Researcher: The site on this bacterial arsenate reductase mixes greasy side chains with charged ones and exposed backbone. How does a nanobody cover the first without burying the others unpaired?

The target is MALTFYWYPKCGTCRKAKKWLDEHEIAYEAVHIVENPPSKAQLKDYYEKSGLEIKKLFNTSGQKYRELGLKDKIPALSEDELLEMLASDGMLIKRPILAGDAFALFGFNEEDYEKNL

The starting nanobody is EVQLVESGGGQVETGGSLRLSCQASGSSSDNSIRAWFRQRPGKEREFVATIFLRTDATTYGSSVKGRFTISRDNAKSTVYLQMNSLKPEDTAVYYCYAFPDGEASWGQGTQVTVSS

Predicted complex (target, then binder):
């Protein structure tokens, strides 16, 4: 099973993660997170495999996050509603995502990549 | 290469418990995640539980959360799946999974049958 790497090429963190994967000869399929965002069903799967609180799936430094006032709204919304929102706009999703069979990593942490790969 | 061998499957009544074991052998067994998957009759293989070996963090599929517990014993290179409150819907072949060095490794599977 190949890994799926959702990224935004203009994002510096995404480029660091991609460089790490390439240098370590890790096989993956790259997917542009804005042009081809993961579906709601895929996001639910990745969320469950990540072990993260759902708020950690959001790109909190993004303009869209701030414009929608999501910091204050997330506690009042269900997980289903939040997953739907993430699926509707790839700019809201924390990137990169590295998704495998048994795990999903959001953002880039070199230690986590080393431990899991 | 990591080789995975499952054990502990069998037949149990609804509401019962079983503990599956997965023993790993080969290189890099301490540097990867371990997981359990299952394949129910006529269904695709599905995620059950993961343990991250460095931190002992665990995650669970929604259908088993609260009933199943993944754990490990590093001294024995073994990962366990404690299955409580079993239902007929848990009947499946259970597979152990590891991801050493960026490639998936699977066990041969062990049958669990939950009778009503």
């Amino acid at each position: 099973m190949a890994l799926t790497f959702y990224w935004y090429p203009k994002c510096g963190t995404c480029r660091k993660a991609k460089k790490w994967l390439d240098e370590h000869e890790i096989a993956y399929e790259a997917v542009h997170i804005v042009e081809n965002p993961p579906s709601k069903a895929q996001l639910k799967d990745y969320y469950e495999k990540s072990g993260l609180e759902i708020k950690k799936l959001f790109n909190t430094s993004g303009q869209k996050y701030r414009e929608l006032g999501l910091k204050d709204k997330i506690p009042a919304l269900s997980e289903d509603e939040l997953l739907e929102m993430l699926a509707s706009d790839g700019m809201l999703i924390k990137r990169p995502i590295l998704a495998g069979d048994a795990f999903a990593l959001f953002g880039f942490n070199e230690e986590d990549y080393e431990k899991n790969l | 290469e990591v080789q995975l061998v499952e054990s502990g499957g069998g037949q149990v009544e609804t509401g019962g418990s079983l503990r599956l074991s997965c023993q790993a052998s080969g290189s890099s067994s301490d540097n990867s995640i371990r997981a359990w998957f299952r394949q129910r009759p006529g269904k695709e293989r599905e995620f059950v539980a993961t343990i991250f070996l460095r931190t002992d963090a665990t995650t669970y599929g929604s259908s088993v959360k609260g009933r199943f517990t993944i754990s490990r014993d590093n001294a024995k290179s073994t990962v366990y799946l404690q299955m409580n409150s079993l239902k007929p819907e848990d009947t499946a072949v259970y597979y152990c999974y590891a991801f050493p060095d960026g490639e998936a490794s699977w066990g041969q599977g062990t049958q669990v049958t939950v009778s009503s």

Modeller: All the structures and changes in binding here come from computation, not measurement. Numbering is sequential along each chain, with no antibody scheme. Mutations are always in the binder, and each step is compared with the template, the best design so far.

Researcher: The first step pairs S32N in CDR1 with F99V in CDR3. S32 grazes target K115, and F99 rests on target L3 and F103. Does the modelled complex tighten or loosen?

Modeller: It loosens. N32 hydrogen-bonds to the backbone of target K115 and binder S62 meets target E48, but V99 has no steady partner. Lost hydrophobic cover may outweigh the gains, though neither mutation is isolated.

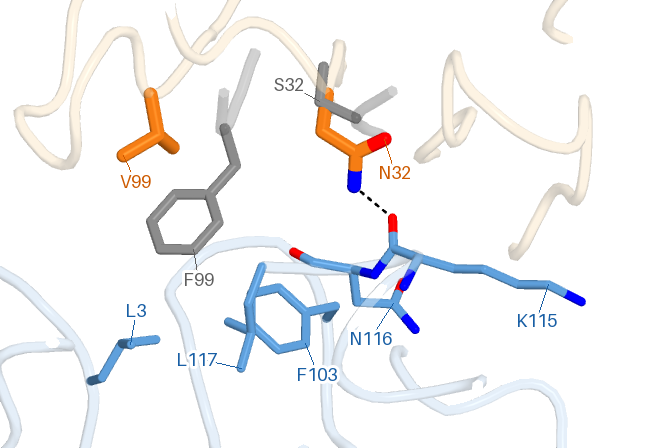
S32N and F99V near target L3, F103 and K115, with old side chains gray, new ones orange and target residues blue. Here and below, any dashes link polar atoms that lie close in one sampled model; a bond that most other predictions lack is treated as absent in the text.

Researcher: F52 in CDR2 lies against target F103 and N116. What is the predicted impact of F52E?

Modeller: Binding strength falls sharply, and no reliable pose emerges. A carboxylate is probably a poor substitute for a ring beside the target's phenylalanine.

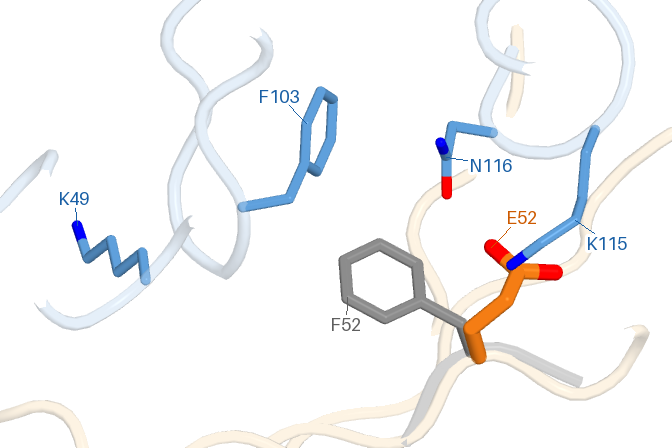
F52E overlaid on the template pose, near target F103 and N116.

Researcher: A35 in CDR1 brushes target A102, and T55 in CDR2 brushes target K115. What is expected from A35T with T55L?

Modeller: Binding is likely much impaired, with no dependable placement. Both side chains grow, so crowding is plausible, but either could be responsible.

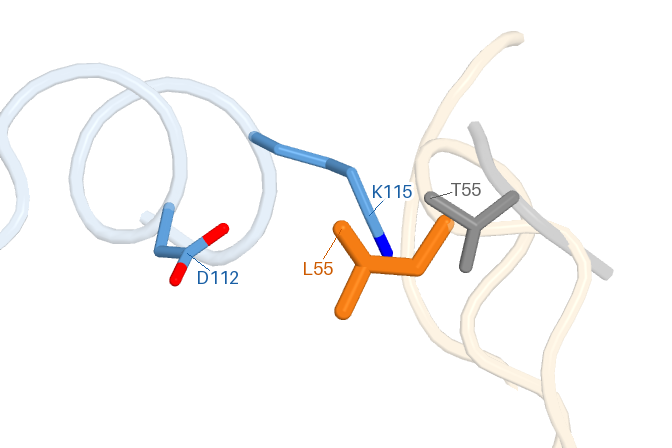
T55L overlaid on the template pose, near target D112 and K115.

Researcher: Binder G102 in CDR3 just reaches target L117. Might G102N bind more poorly?

Modeller: No, it is predicted to bind far better and becomes the template. N102 itself makes no steady contact. Elsewhere, binder R54 and T59 hydrogen-bond to the backbones of target E114 and K49 respectively, and T55 settles against target K115. Replacing a flexible glycine may steady the loop and reseat the binder.

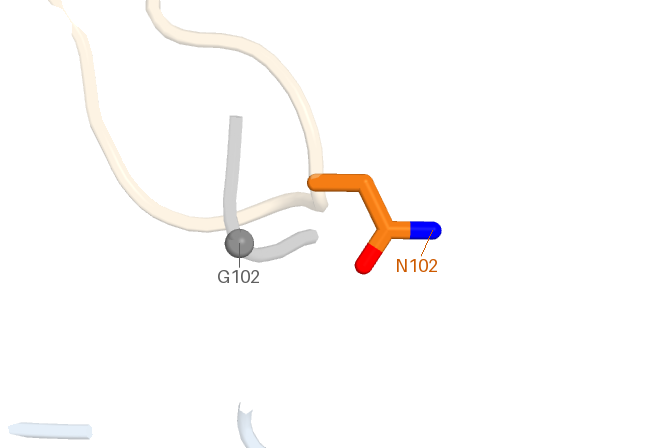
G102N with the old binder overlaid on the new pose, and no target residue close enough to draw.

Researcher: A57 in CDR2 has no lasting contact. In the model, does A57Y tighten or loosen the complex?

Modeller: It tightens it, and is carried forward. Y57 hydrogen-bonds to the backbone of target S50 and G51 and leans on G51, although binder Y97 loses its bond to target D101. The longer side chain seems to reach backbone that alanine cannot.

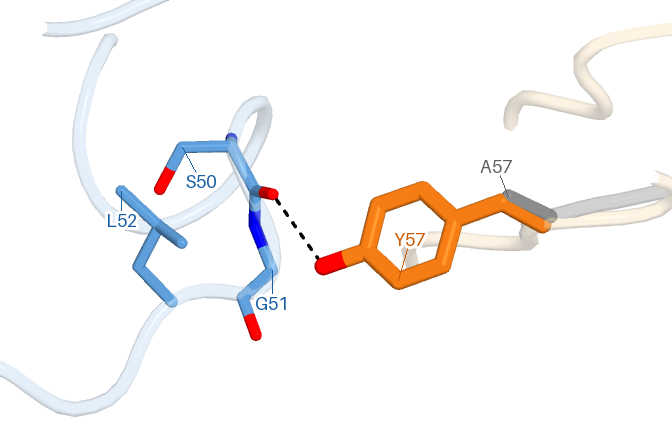
A57Y beside target S50, G51 and L52.

Researcher: Y97 in CDR3 sits against target D101 and A102. How does Y97M affect predicted binding strength?

Modeller: It drops steeply. The binder adopts a different pose, with M97 only skimming target E67 and L68. The flat ring may help hold the original orientation.

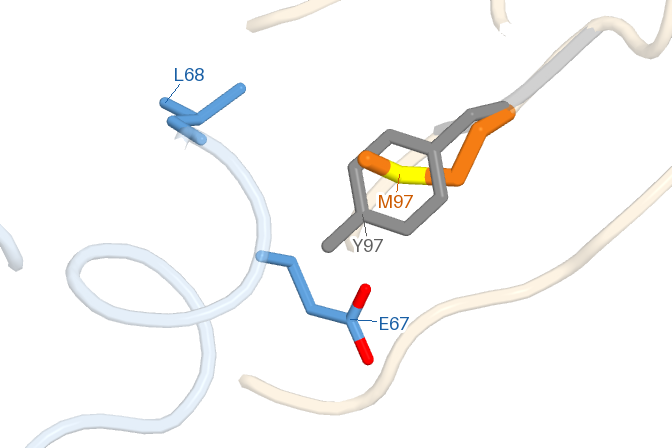
Y97M near target E67 and L68, with the old binder overlaid on the new pose.

Researcher: What is expected if F52T replaces the ring touching target F103 and N116?

Modeller: Binding is likely far weaker than the template's, and the pose is uncertain. Threonine is neutral, so charge alone probably does not explain the glutamate result.

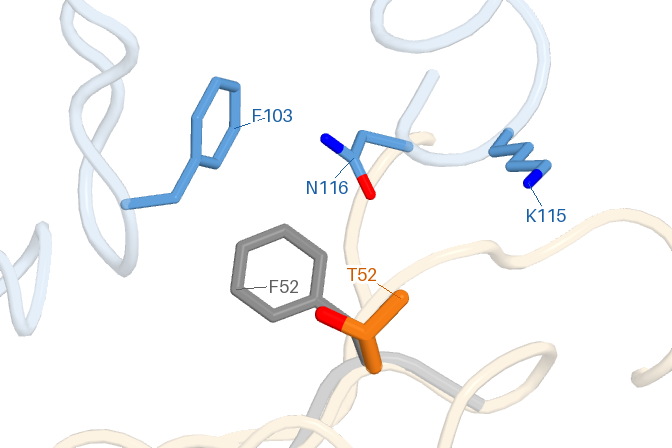
F52T overlaid on the template pose, near target F103 and N116.

Researcher: This step combines F99W and P100R in CDR3. F99 contacts target L3 and F103, while P100 has no steady partner. Might binding be poorer?

Modeller: No, the prediction is better binding, and both join the template. W99 lies on target L3 and L117, while R100 makes no steady contact. Binder Y97 regains its bond to target D101, and binder N102 and T59 meet target I26 and S50 respectively. Binder S32, R54 and Y57 lose bonds to the backbones of target N116, L117 and G51, in that order. The broad indole may suit the leucines, but removing proline could also reshape the loop, so the credit cannot be assigned.

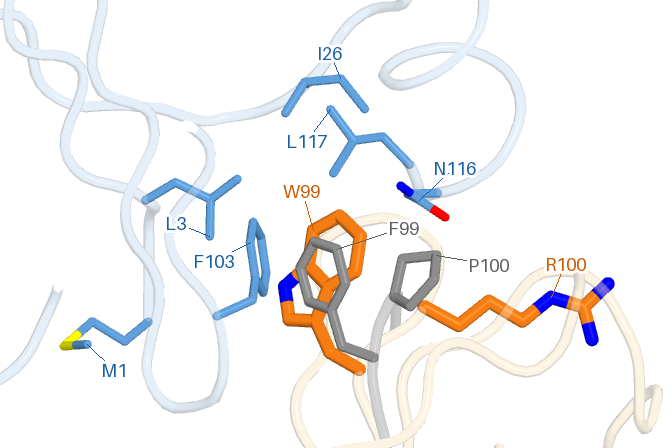
F99W and P100R near target L3, F103 and L117.

Researcher: F52G removes the side chain resting on target F103 and N116. Is the modelled complex tighter or looser?

Modeller: Much looser, with no trustworthy pose. Glycine presumably leaves a gap where the ring was.

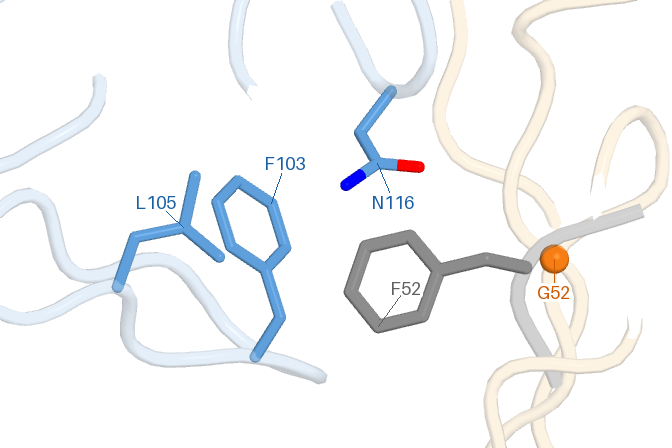
F52G overlaid on the template pose, near target F103, L105 and N116.

Researcher: Y97 hydrogen-bonds to target D101 and presses against it and A102. What does Y97R do to predicted binding?

Modeller: It weakens it greatly, leaving no convincing pose. Arginine could in principle pair with aspartate, but like methionine it lacks the ring, which suggests that shape matters here.

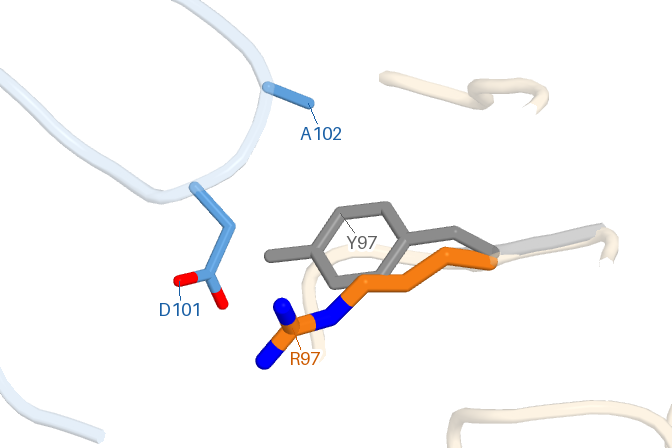
Y97R overlaid on the template pose, near target D101 and A102.

Researcher: A35 lightly touches target A102, and F52 contacts target F103 and N116. What is the expected outcome of A35I with F52A?

Modeller: Binding is likely severely impaired, and no pose is reliable. Losing the ring could account for that alone, so this says little about A35I.

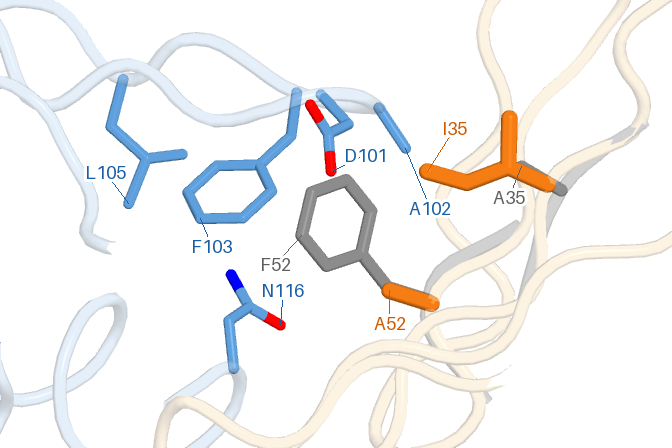
A35I and F52A overlaid on the template pose, near target A102, F103 and N116.

Researcher: Might F52P, at that same contact with target F103 and N116, bind more poorly?

Modeller: Yes, far poorer binding is expected. P52 only grazes target K115 and N116. Binder I33 picks up target N116, but T59 loses target S50 and S62 loses its backbone bond to target E48. Proline's small ring apparently cannot reach F103.

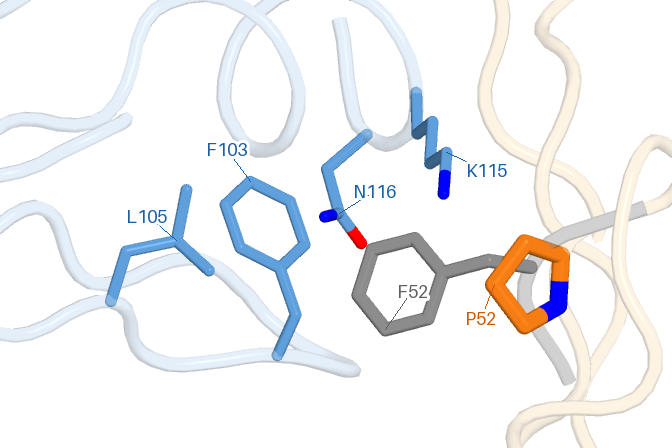
F52P near target F103, K115 and N116.

Researcher: W99 covers target L3 and L117. Does W99R tighten or loosen the modelled complex?

Modeller: It loosens it. R99 keeps target L3 and hydrogen-bonds to the backbone of target M1, but gives up L117. Binder R54 and Y57 recover their backbone bonds to target L117 and G51. Hydrophobic cover seems worth more here than those added bonds.

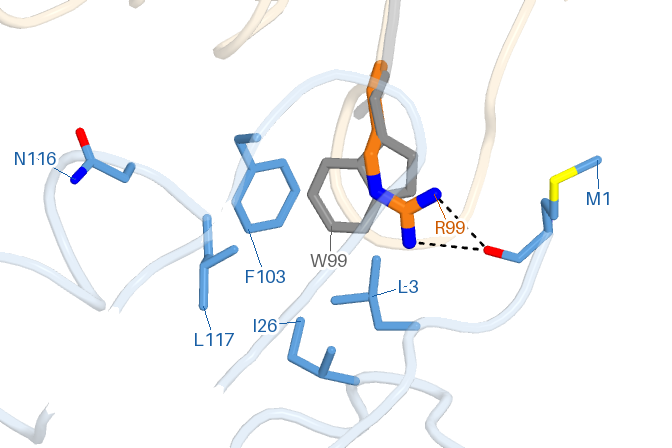
W99R near target M1, L3 and L117.

Researcher: F52V puts a branched hydrophobe where the ring meets target F103 and N116. What is the predicted impact?

Modeller: Binding strength decreases greatly. V52 keeps target N116 but not F103, and binder T59 slips off target S50. Hydrophobicity without the ring's size appears insufficient.

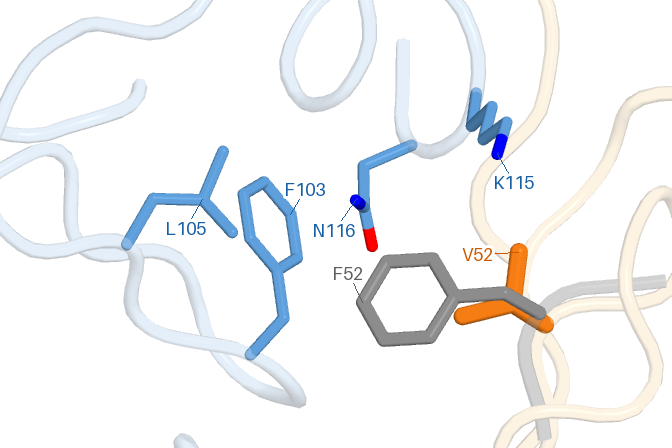
F52V near target F103, L105 and N116.

Researcher: Y57 rests on target S50 and hydrogen-bonds to its backbone. What is expected from Y57R?

Modeller: Binding is likely comparable, so the template keeps tyrosine. R57 retains the hydrogen bond without the packing, suggesting that a long side chain able to donate that bond is enough.

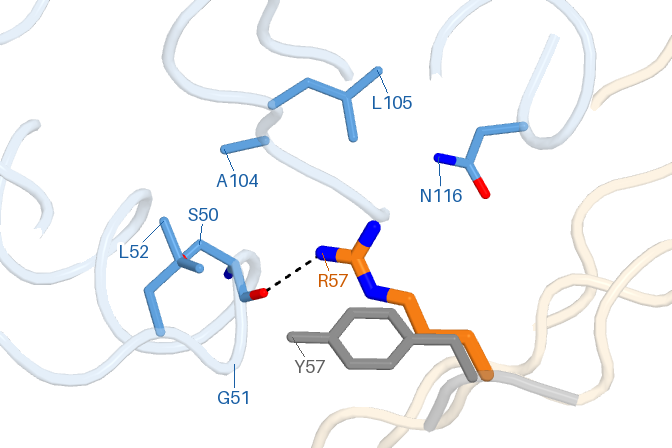
Y57R beside target S50, G51 and L52.

Researcher: R54 in CDR2 lies along target K115. Might R54Y bind more poorly?

Modeller: No, predicted binding is similar, and arginine stays. Y54 also lies along K115. Either residue can probably rest on the lysine's hydrocarbon stem, with charge mattering little.

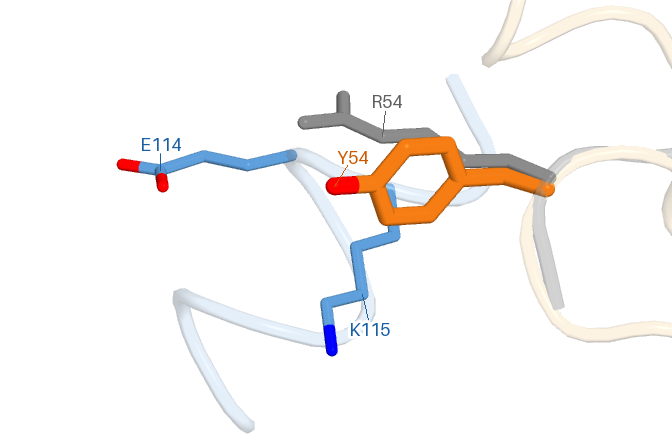
R54Y beside target E114 and K115.

Researcher: T55 also sits against target K115. In the model, does T55I tighten or loosen the complex?

Modeller: It loosens it greatly. I55 still touches K115, and binder R54 gains a bond to the backbone of target L117, so the contacts do not explain the loss. Threonine's small size or hydroxyl may matter, which would also fit the step containing T55L.

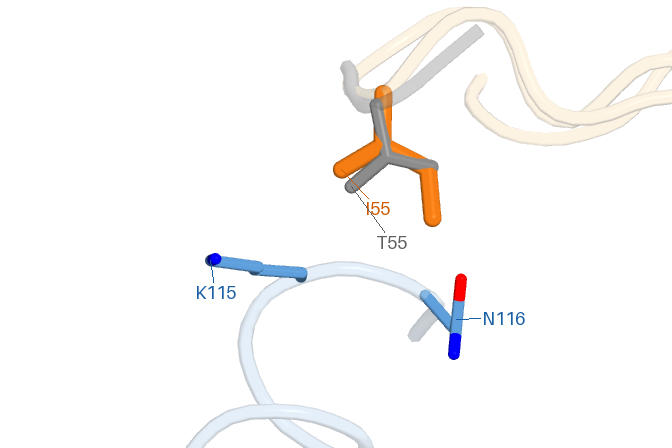
T55I near target K115 and N116.

Researcher: Which design is best overall?

Modeller: The one carrying A57Y, F99W, P100R and G102N, predicted with a confident interface to bind far better than the start.

Its sequence is EVQLVESGGGQVETGGSLRLSCQASGSSSDNSIRAWFRQRPGKEREFVATIFLRTDYTTYGSSVKGRFTISRDNAKSTVYLQMNSLKPEDTAVYYCYAWRDNEASWGQGTQVTVSS

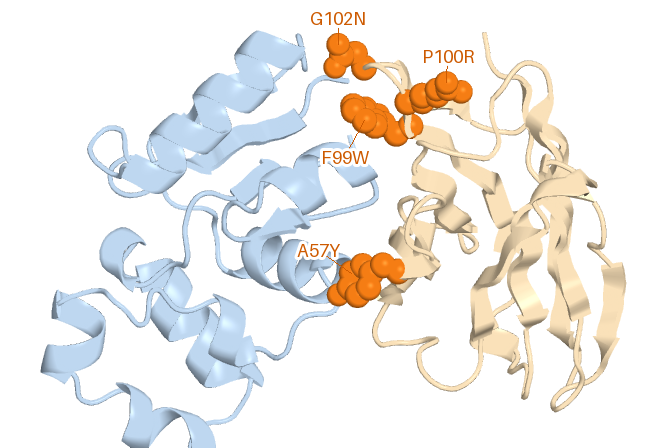
The final complex, with the target pale blue, the binder pale orange and side chains that differ from the start as orange spheres.

Researcher: What does this target want from a binder?

Modeller: The predictions favor aromatic rings at three binder positions: F52 against target F103 and N116, Y97 against target D101 and A102, and W99 across target L3 and L117. Binder I33, F37, F47 and T50 support this core, though none is varied.

Around it, they favor hydrogen bonds to target backbone. Binder position 57 takes a long donor, tyrosine or arginine, for target S50, while binder T59 and S62 engage target K49 and E48. Asparagine is preferred to glycine at binder position 102, and in the final model it bonds to the backbone of target E25 and A27. Beside target K115, binder position 54 accepts arginine or tyrosine, and 55 is best left as threonine.

The models argue against small or charged replacements at binder position 52, flexible chains at 97, arginine at 99 and larger hydrophobes at 55. Enlarging binder A35 is doubtful, but is never tested alone.